# Side-chain changes in a minibinder against a Hyphomicrobiales outer membrane protein

The binder covered a surface of this Hyphomicrobiales outer membrane protein where strands present aliphatic and small polar side chains beside an aspartate. Neighbouring helices and loops add a tryptophan, further hydrophobic patches and charges of both signs.

Target sequence: MSHAIQVREAHFPGRAPIDAYGNGGFRFADMSHQGSIICVPSGVYGIDMVGPMPSRDDISRILQEADEIEIFLIGTGIELLRLPEELRVVLWEKRISTDTMSTGAAVRTFNVLLSENRAVAALLFAVE

Starting binder sequence: PLTQEELDAFKAKYAELMALLREDNNYPKGSPEWEALLEMIRKAAQEGADMRKEVKRKEREAQ

Backbone model:
């Protein structure tokens, strides 16, 4: 097997609310995805995360699209986890307001902000 | 030029918005409390967006 870095194709090109979550996945835009997702202005993508805390690589799309992102929500699964200071500094340098919360809270908050036409992005760790 | 006080106010506005959004999760959807809270969220979100636009404008002008 090749050791090439895998980049997931956009599951949906564009912004969409998250209609449901659980059973290790998410539903949006009449689609289903097993595993974690990252929602950015360019689309909704699958993301392979080792655990509920994002790495620097896990937020690379956020930094790439930072000029179009006002708010970045991080759903850390069942438990609320604090984002490492290194990541907070990098995101603040882009003037992105970032908050961590349970995945369920992040989904609800993301949908509210999206409906209010805010430039919100989210990284959502899958839960059962 | 952008001051630390302006940056602190910007951060504080988004902290306020996030607190309102967390409080929203405590009310049944469709309840009068939920509807009233949504209006506060809309106001805070617009105020935050206006502050962010001004912050970005000042940063651009400093270039």
């Amino acid at each position: 097997m090749s050791h090439a870095i895998q980049v997931r194709e956009a599951h949906f090109p564009g912004r969409a609310p998250i209609d449901a979550y659980g059973n290790g996945g998410f539903r949006f835009a009449d689609m289903s995805h097993q595993g974690s997702i990252i929602c950015v202005p360019s689309g909704v993508y699958g993301i392979d995360m080792v655990g509920p805390m994002p790495s620097r690589d896990d937020i690379s799309r956020i930094l790439q699209e930072a000029d179009e992102i006002e708010i970045f929500l991080i759903g850390t699964g069942i438990e609320l986890l604090r984002l490492p200071e290194e990541l907070r500094v990098v995101l603040w340098e882009k003037r992105i307001s970032t908050d961590t919360m349970s995945t369920g809270a992040a989904v609800r908050t993301f949908n509210v902000l999206l409906s209010e036409n805010r430039a919100v992005a989210a990284l959502l760790f899958a839960v059962e | 030029p952008l001051t630390q006080e302006e940056l602190d106010a910007f951060k504080a506005k988004y902290a306020e918005l996030m607190a309102l959004l967390r409080e929203d999760n405590n009310y049944p959807k469709g309840s009068p409390e939920w509807e009233a809270l949504l209006e506060m969220i809309r106001k805070a979100a617009q105020e935050g967006a206006d502050m962010r636009k001004e912050v970005k404008r000042k940063e651009r002008e400093a270039q």

The 63-residue binder met this surface with two helices. Below, residues numbered up to 63 are the binder's, and higher numbers are the target's. All structures and binding effects were predicted by a model, so experiments might show something different. Each variant was compared with the reference, the best design so far, which was initially the starting binder.

## 1. L2P/M18F/E59D

L2P/M18F/E59D was predicted to be strongly deleterious. In the reference, M18 lay against target L73 and D99, E59 formed a salt bridge with R95, and L2 made no lasting contact. The variant could not be placed reliably on the target, leaving the responsible change unclear.

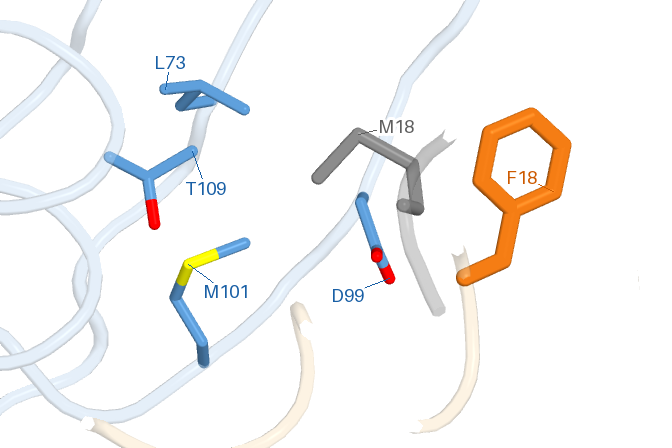
M18F laid onto the reference pose near target L73, D99, M101 and T109, with the old side chain gray, the new one orange and target residues blue. In every panel, a dashed line is a polar contact in that particular model; the text follows the consensus of the predictions, so the two can differ.

## 2. Y14T/R42N/A45D

The prediction for Y14T/R42N/A45D was also strongly deleterious. No dependable binding mode emerged. Shorter side chains may have sacrificed the hydrogen bond from Y14 to target E70, its packing against I71 and S97, and the salt bridge from R42 to E116. A45D also added charge where a methyl group had met R118.

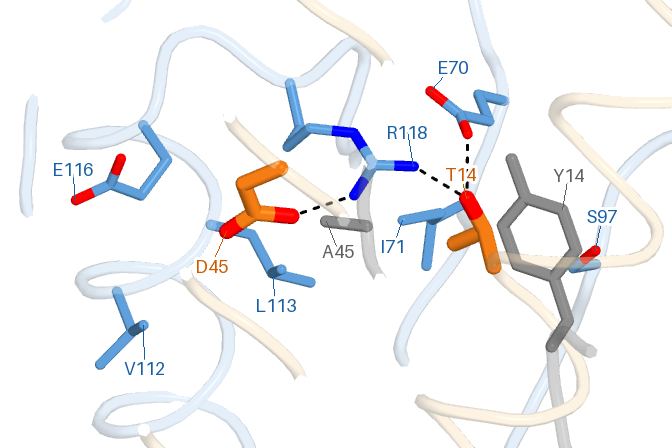
Y14T and A45D with target E70, I71, S97, E116 and R118.

## 3. K11Q/Y14N/M18H

Together, K11Q/Y14N/M18H were predicted to be highly deleterious. Q11 still touched target W92, and H18 hydrogen-bonded to S97 and the T98 backbone. However, N14 kept only S97 among the tyrosine's partners, while L21 lost L113 and A45 lost R118. New contacts apparently did not compensate for the lost packing.

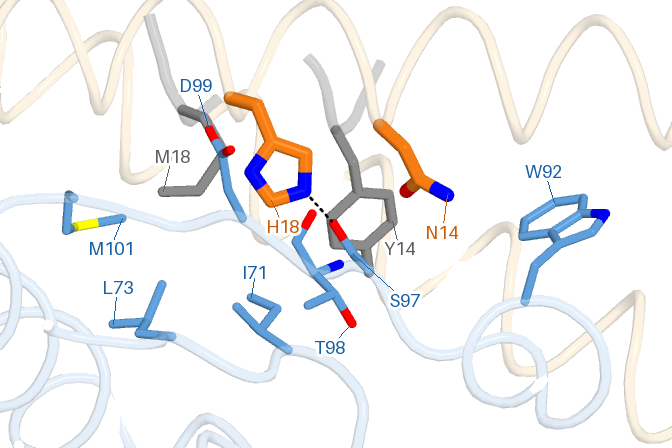
M18H and Y14N with target I71, L73, S97, T98 and D99.

## 4. M18F

On its own, M18F was predicted to be strongly deleterious. The complex became too uncertain to assign contacts. In these surroundings, which included Y14 one helical turn away, a rigid ring may not have fitted where flexible methionine had met target L73 and D99.

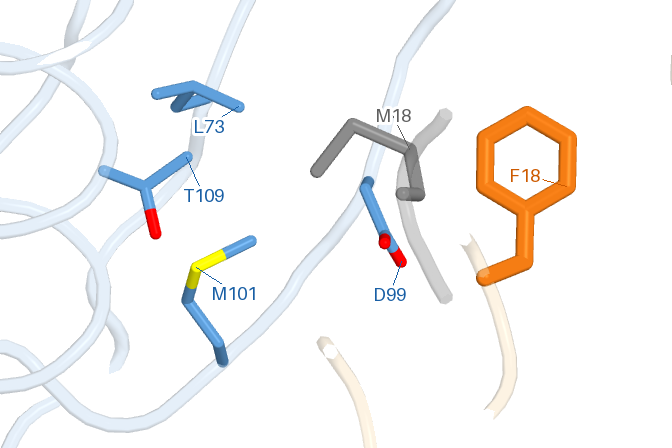
M18F overlaid on the reference pose beside target L73, D99, M101 and T109.

## 5. F10E

F10E had a large deleterious effect in the prediction. F10 had rested against target W92, and the variant found no convincing placement. Replacing an aromatic ring with a carboxylate, which is costly to shield from water, probably undermined this hydrophobic contact.

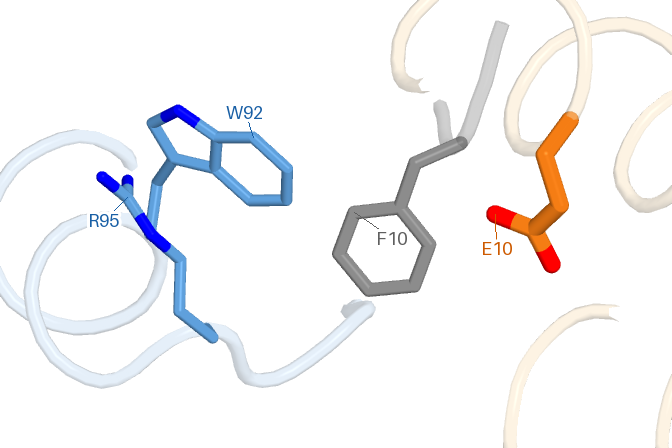
F10E overlaid on the reference pose beside target W92 and R95.

## 6. Y14M/M18F/E59D

Y14M/M18F/E59D was predicted to be strongly beneficial and became the reference. M14 gave up target E70 but kept I71 and S97, while F18 lay across I71, S97, T98 and D99. D59 preserved the salt bridge to R95. Elsewhere, Q46 gained a hydrogen bond to R118 and K56 leaned on R95, although R42 lost its packing against E116.

M18F had fared badly in variants 1 and 4, both of which retained Y14. A slimmer, flexible residue at 14 plausibly let the ring settle onto the strands, though Y14M was never tested alone.

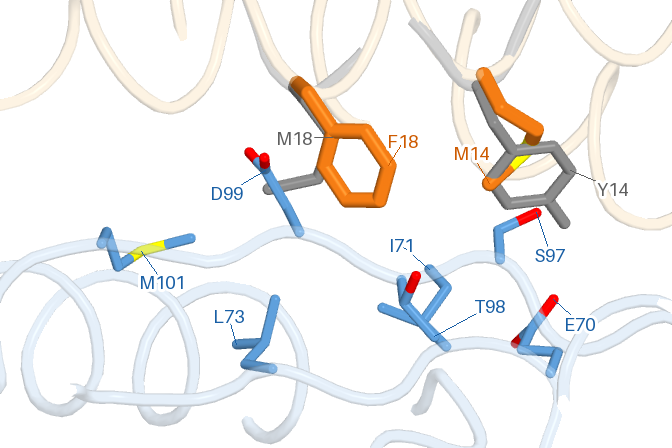
M18F and Y14M with target E70, I71, L73, S97, T98 and D99.

## 7. F18R/D24F/A49K

F18R/D24F/A49K was predicted to be deleterious. R18 retained only target D99 from the ring's footprint, and M14 lost I71. K49 reached E70 but brought its positive charge close to R118. Reduced strand coverage or repulsion may have outweighed gains such as F24 against T109 and V112.

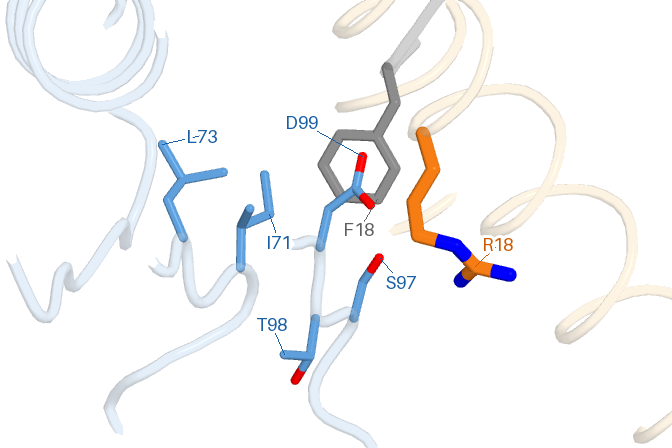
F18R with target I71, L73, S97, T98 and D99.

## 8. A45E

The single change A45E was computed to be severely deleterious. Alanine had sat against target R118, and the glutamate variant gave no trustworthy complex. Although glutamate can pair with arginine, the site probably lacked room for it, or its charge was repelled by target E116.

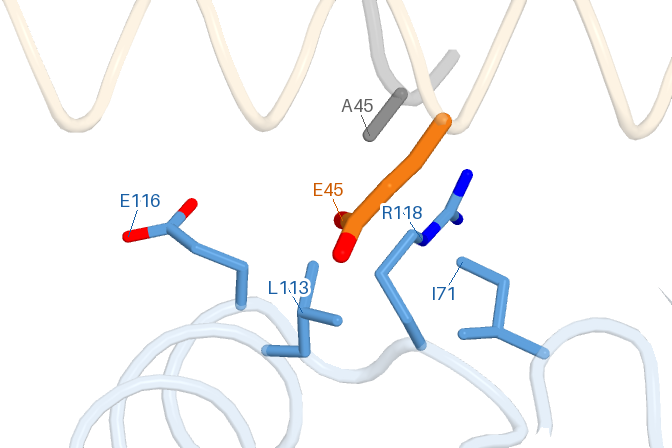
A45E overlaid on the reference pose beside target I71, L113, E116 and R118.

## 9. F10W

F10W was predicted to be neutral and was not kept. The larger ring maintained contact with target W92 and also reached R95. Phenylalanine apparently already supplied the useful hydrophobic surface.

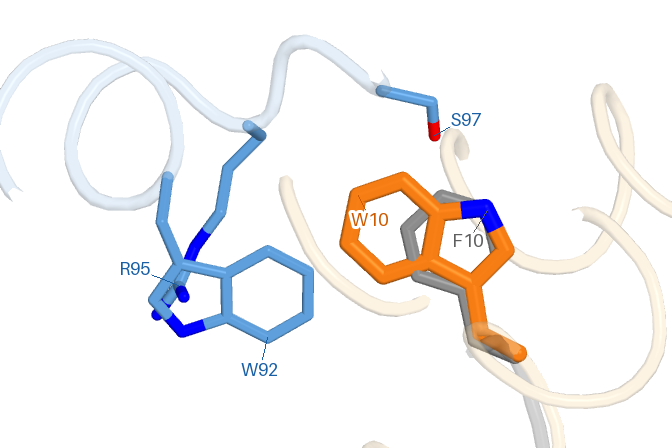
F10W with target W92, R95 and S97.

## 10. L2E/K11W/R42N

For L2E/K11W/R42N, the predicted effect was strongly deleterious, and the binder's position was unresolved. Previously, L2 had grazed target R95, K11 had lain against W92, and R42 had paired with E116. Crowding by tryptophan or loss of the salt bridge could explain the result, but neither change was isolated.

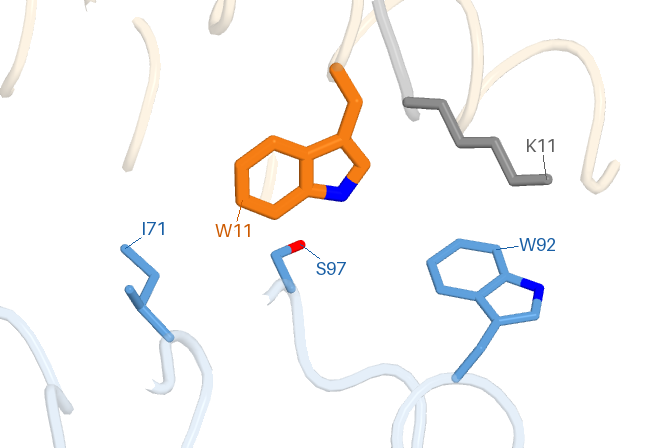
K11W overlaid on the reference pose beside target I71, W92 and S97.

## 11. D24Q

D24Q was predicted to be beneficial and was carried into the reference. D24 had only brushed target R108 and V112, and Q24 remained marginal, near V112. The neighbouring N25 gained a hydrogen bond to T109, while L21 lost its packing against V112. The benefit may therefore have been indirect, since glutamine's own contacts did not explain it.

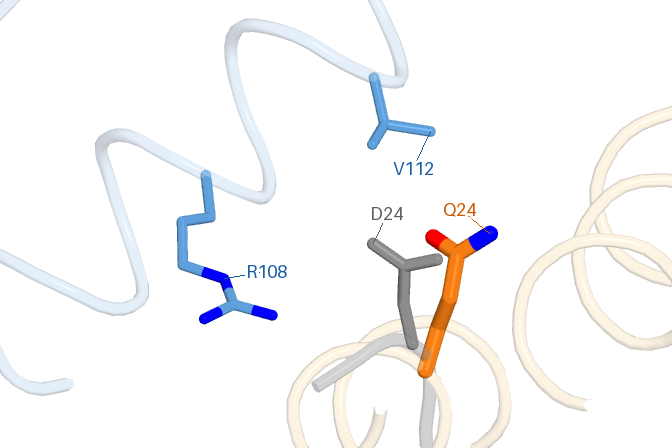
D24Q with target R108 and V112.

## 12. W34Y/A36K/D59E

W34Y/A36K/D59E came out neutral in the prediction, leaving the reference unchanged. Either ring at 34 only skimmed target V112, and position 36 had no persistent partner. E59 bridged to R95 as D59 had, suggesting that charge mattered more than length there.

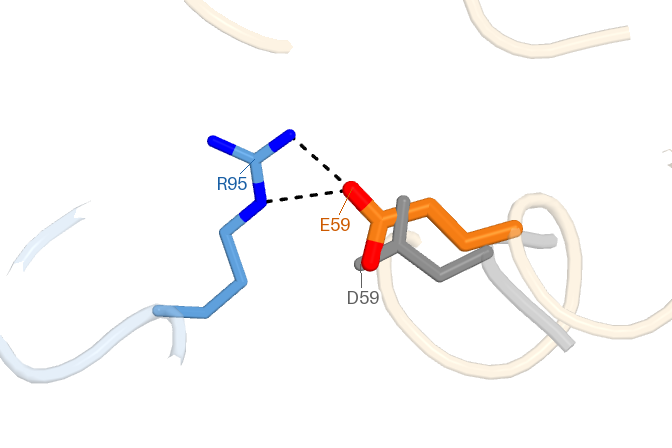
D59E with target R95.

## 13. F18R/L38K/Q46Y

The combination F18R/L38K/Q46Y was predicted to be highly deleterious, with no reliable bound arrangement. It replaced the ring covering the target strands, the leucine against E116 and the glutamine hydrogen-bonded to R118. As in variant 7, arginine may have been a poor substitute for a flat hydrophobic face, although the accompanying changes could also have contributed.

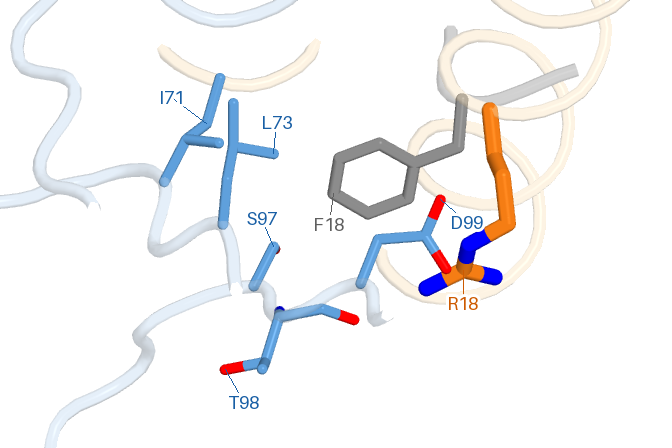
F18R overlaid on the reference pose beside target I71, L73, S97, T98 and D99.

## 14. F10L/K11Q/V55I

F10L/K11Q/V55I was predicted to be neutral and was not adopted. L10 and Q11 still met target W92, and I55 took over valine's contact with R95. R52 exchanged a hydrogen bond to the I69 backbone for one to S97. Together with variants 5 and 9, this suggested that position 10 needed hydrophobicity but not necessarily a ring.

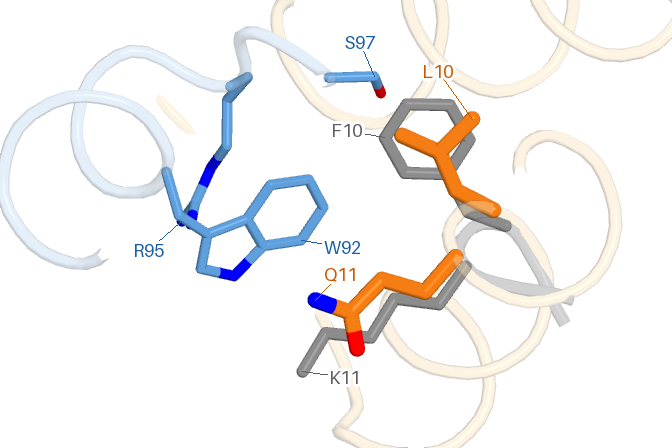
F10L and K11Q with target W92, R95 and S97.

## 15. W34F

A neutral effect was predicted for W34F, so W34 stayed. Tryptophan had made only glancing contact with target V112, and phenylalanine did likewise with R108 and V112. Ring size seemed unimportant at this edge of the interface.

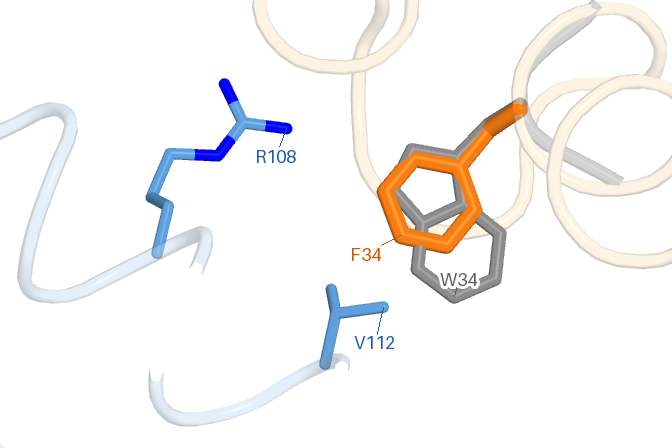
W34F with target R108 and V112.

## 16. K11A/N25T/A49G

K11A/N25T/A49G was computed to be neutral, and the reference stood. A11 scarcely reached target W92, T25 hydrogen-bonded to R108 through its own backbone but lost T109, and G49 remained peripheral. L7 lost W92 and Q46 lost its bond to R118, while L21 regained V112. The lost contacts were apparently either dispensable or offset.

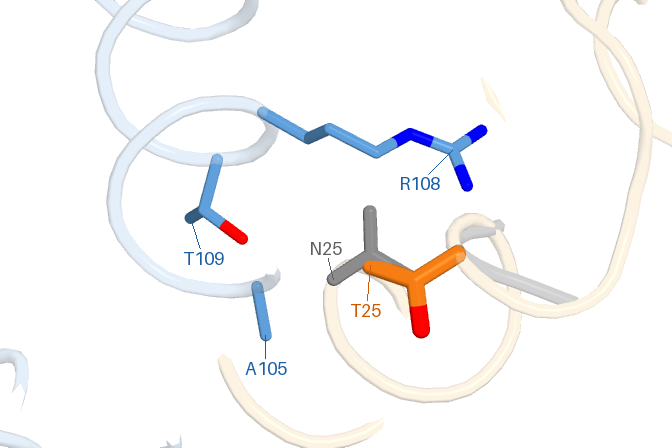
N25T with target A105, R108 and T109.

## 17. A49Y

A49Y was predicted to be neutral and was not retained. Alanine had hardly reached target E70 and R118, whereas tyrosine rested against E70, and R42 added packing against E116. This extra contact with charged side chains brought no evident advantage.

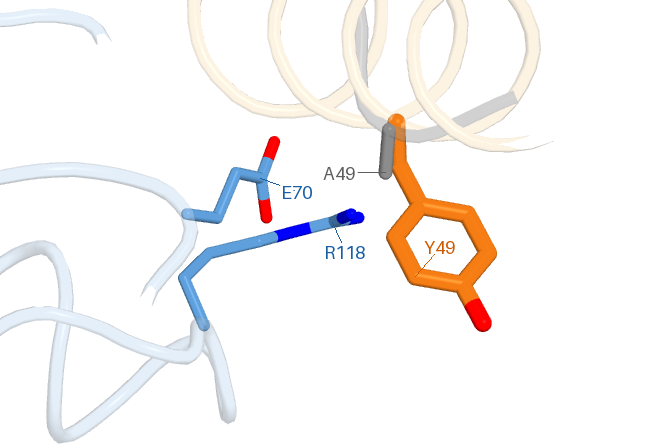
A49Y with target E70 and R118.

## The best design and what the target favored

The best design was variant 11, which carried Y14M/M18F/D24Q/E59D and was predicted to be far better than the start.

Final binder sequence: PLTQEELDAFKAKMAELFALLREQNNYPKGSPEWEALLEMIRKAAQEGADMRKEVKRKDREAQ

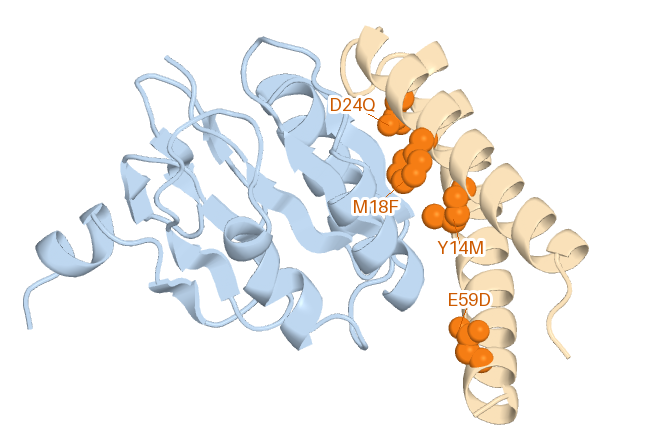
The whole final complex, with the target pale blue, the binder pale orange and the side chains of Y14M/M18F/D24Q/E59D as orange spheres.

On the binder's first helix, the predictions favored a hydrophobic residue at 10 against target W92, with phenylalanine, tryptophan and leucine all serving. Over the strands around I71 and S97, they favored flexible M14 together with aromatic F18. L21 covered T109 and L113, R22 paired with D99, and glutamine was preferred to aspartate at 24.

On the second helix, the favored design kept small A45 against target R118 and complementary charges around it: R42 with E116, K56 with D67, and an acid at 59, of either length, with R95. R52 hydrogen-bonded to the target backbone, though like L21, R22 and K56 it was never varied. Positions 11, 34, 49 and 55 accepted some substitutions without gain.

The predictions argued against glutamate at 10 or 45, and against F18 while Y14 remained. Less certainly, because these changes came only in combinations, they also disfavored short polar residues at 14, arginine or histidine at 18, and asparagine at 42.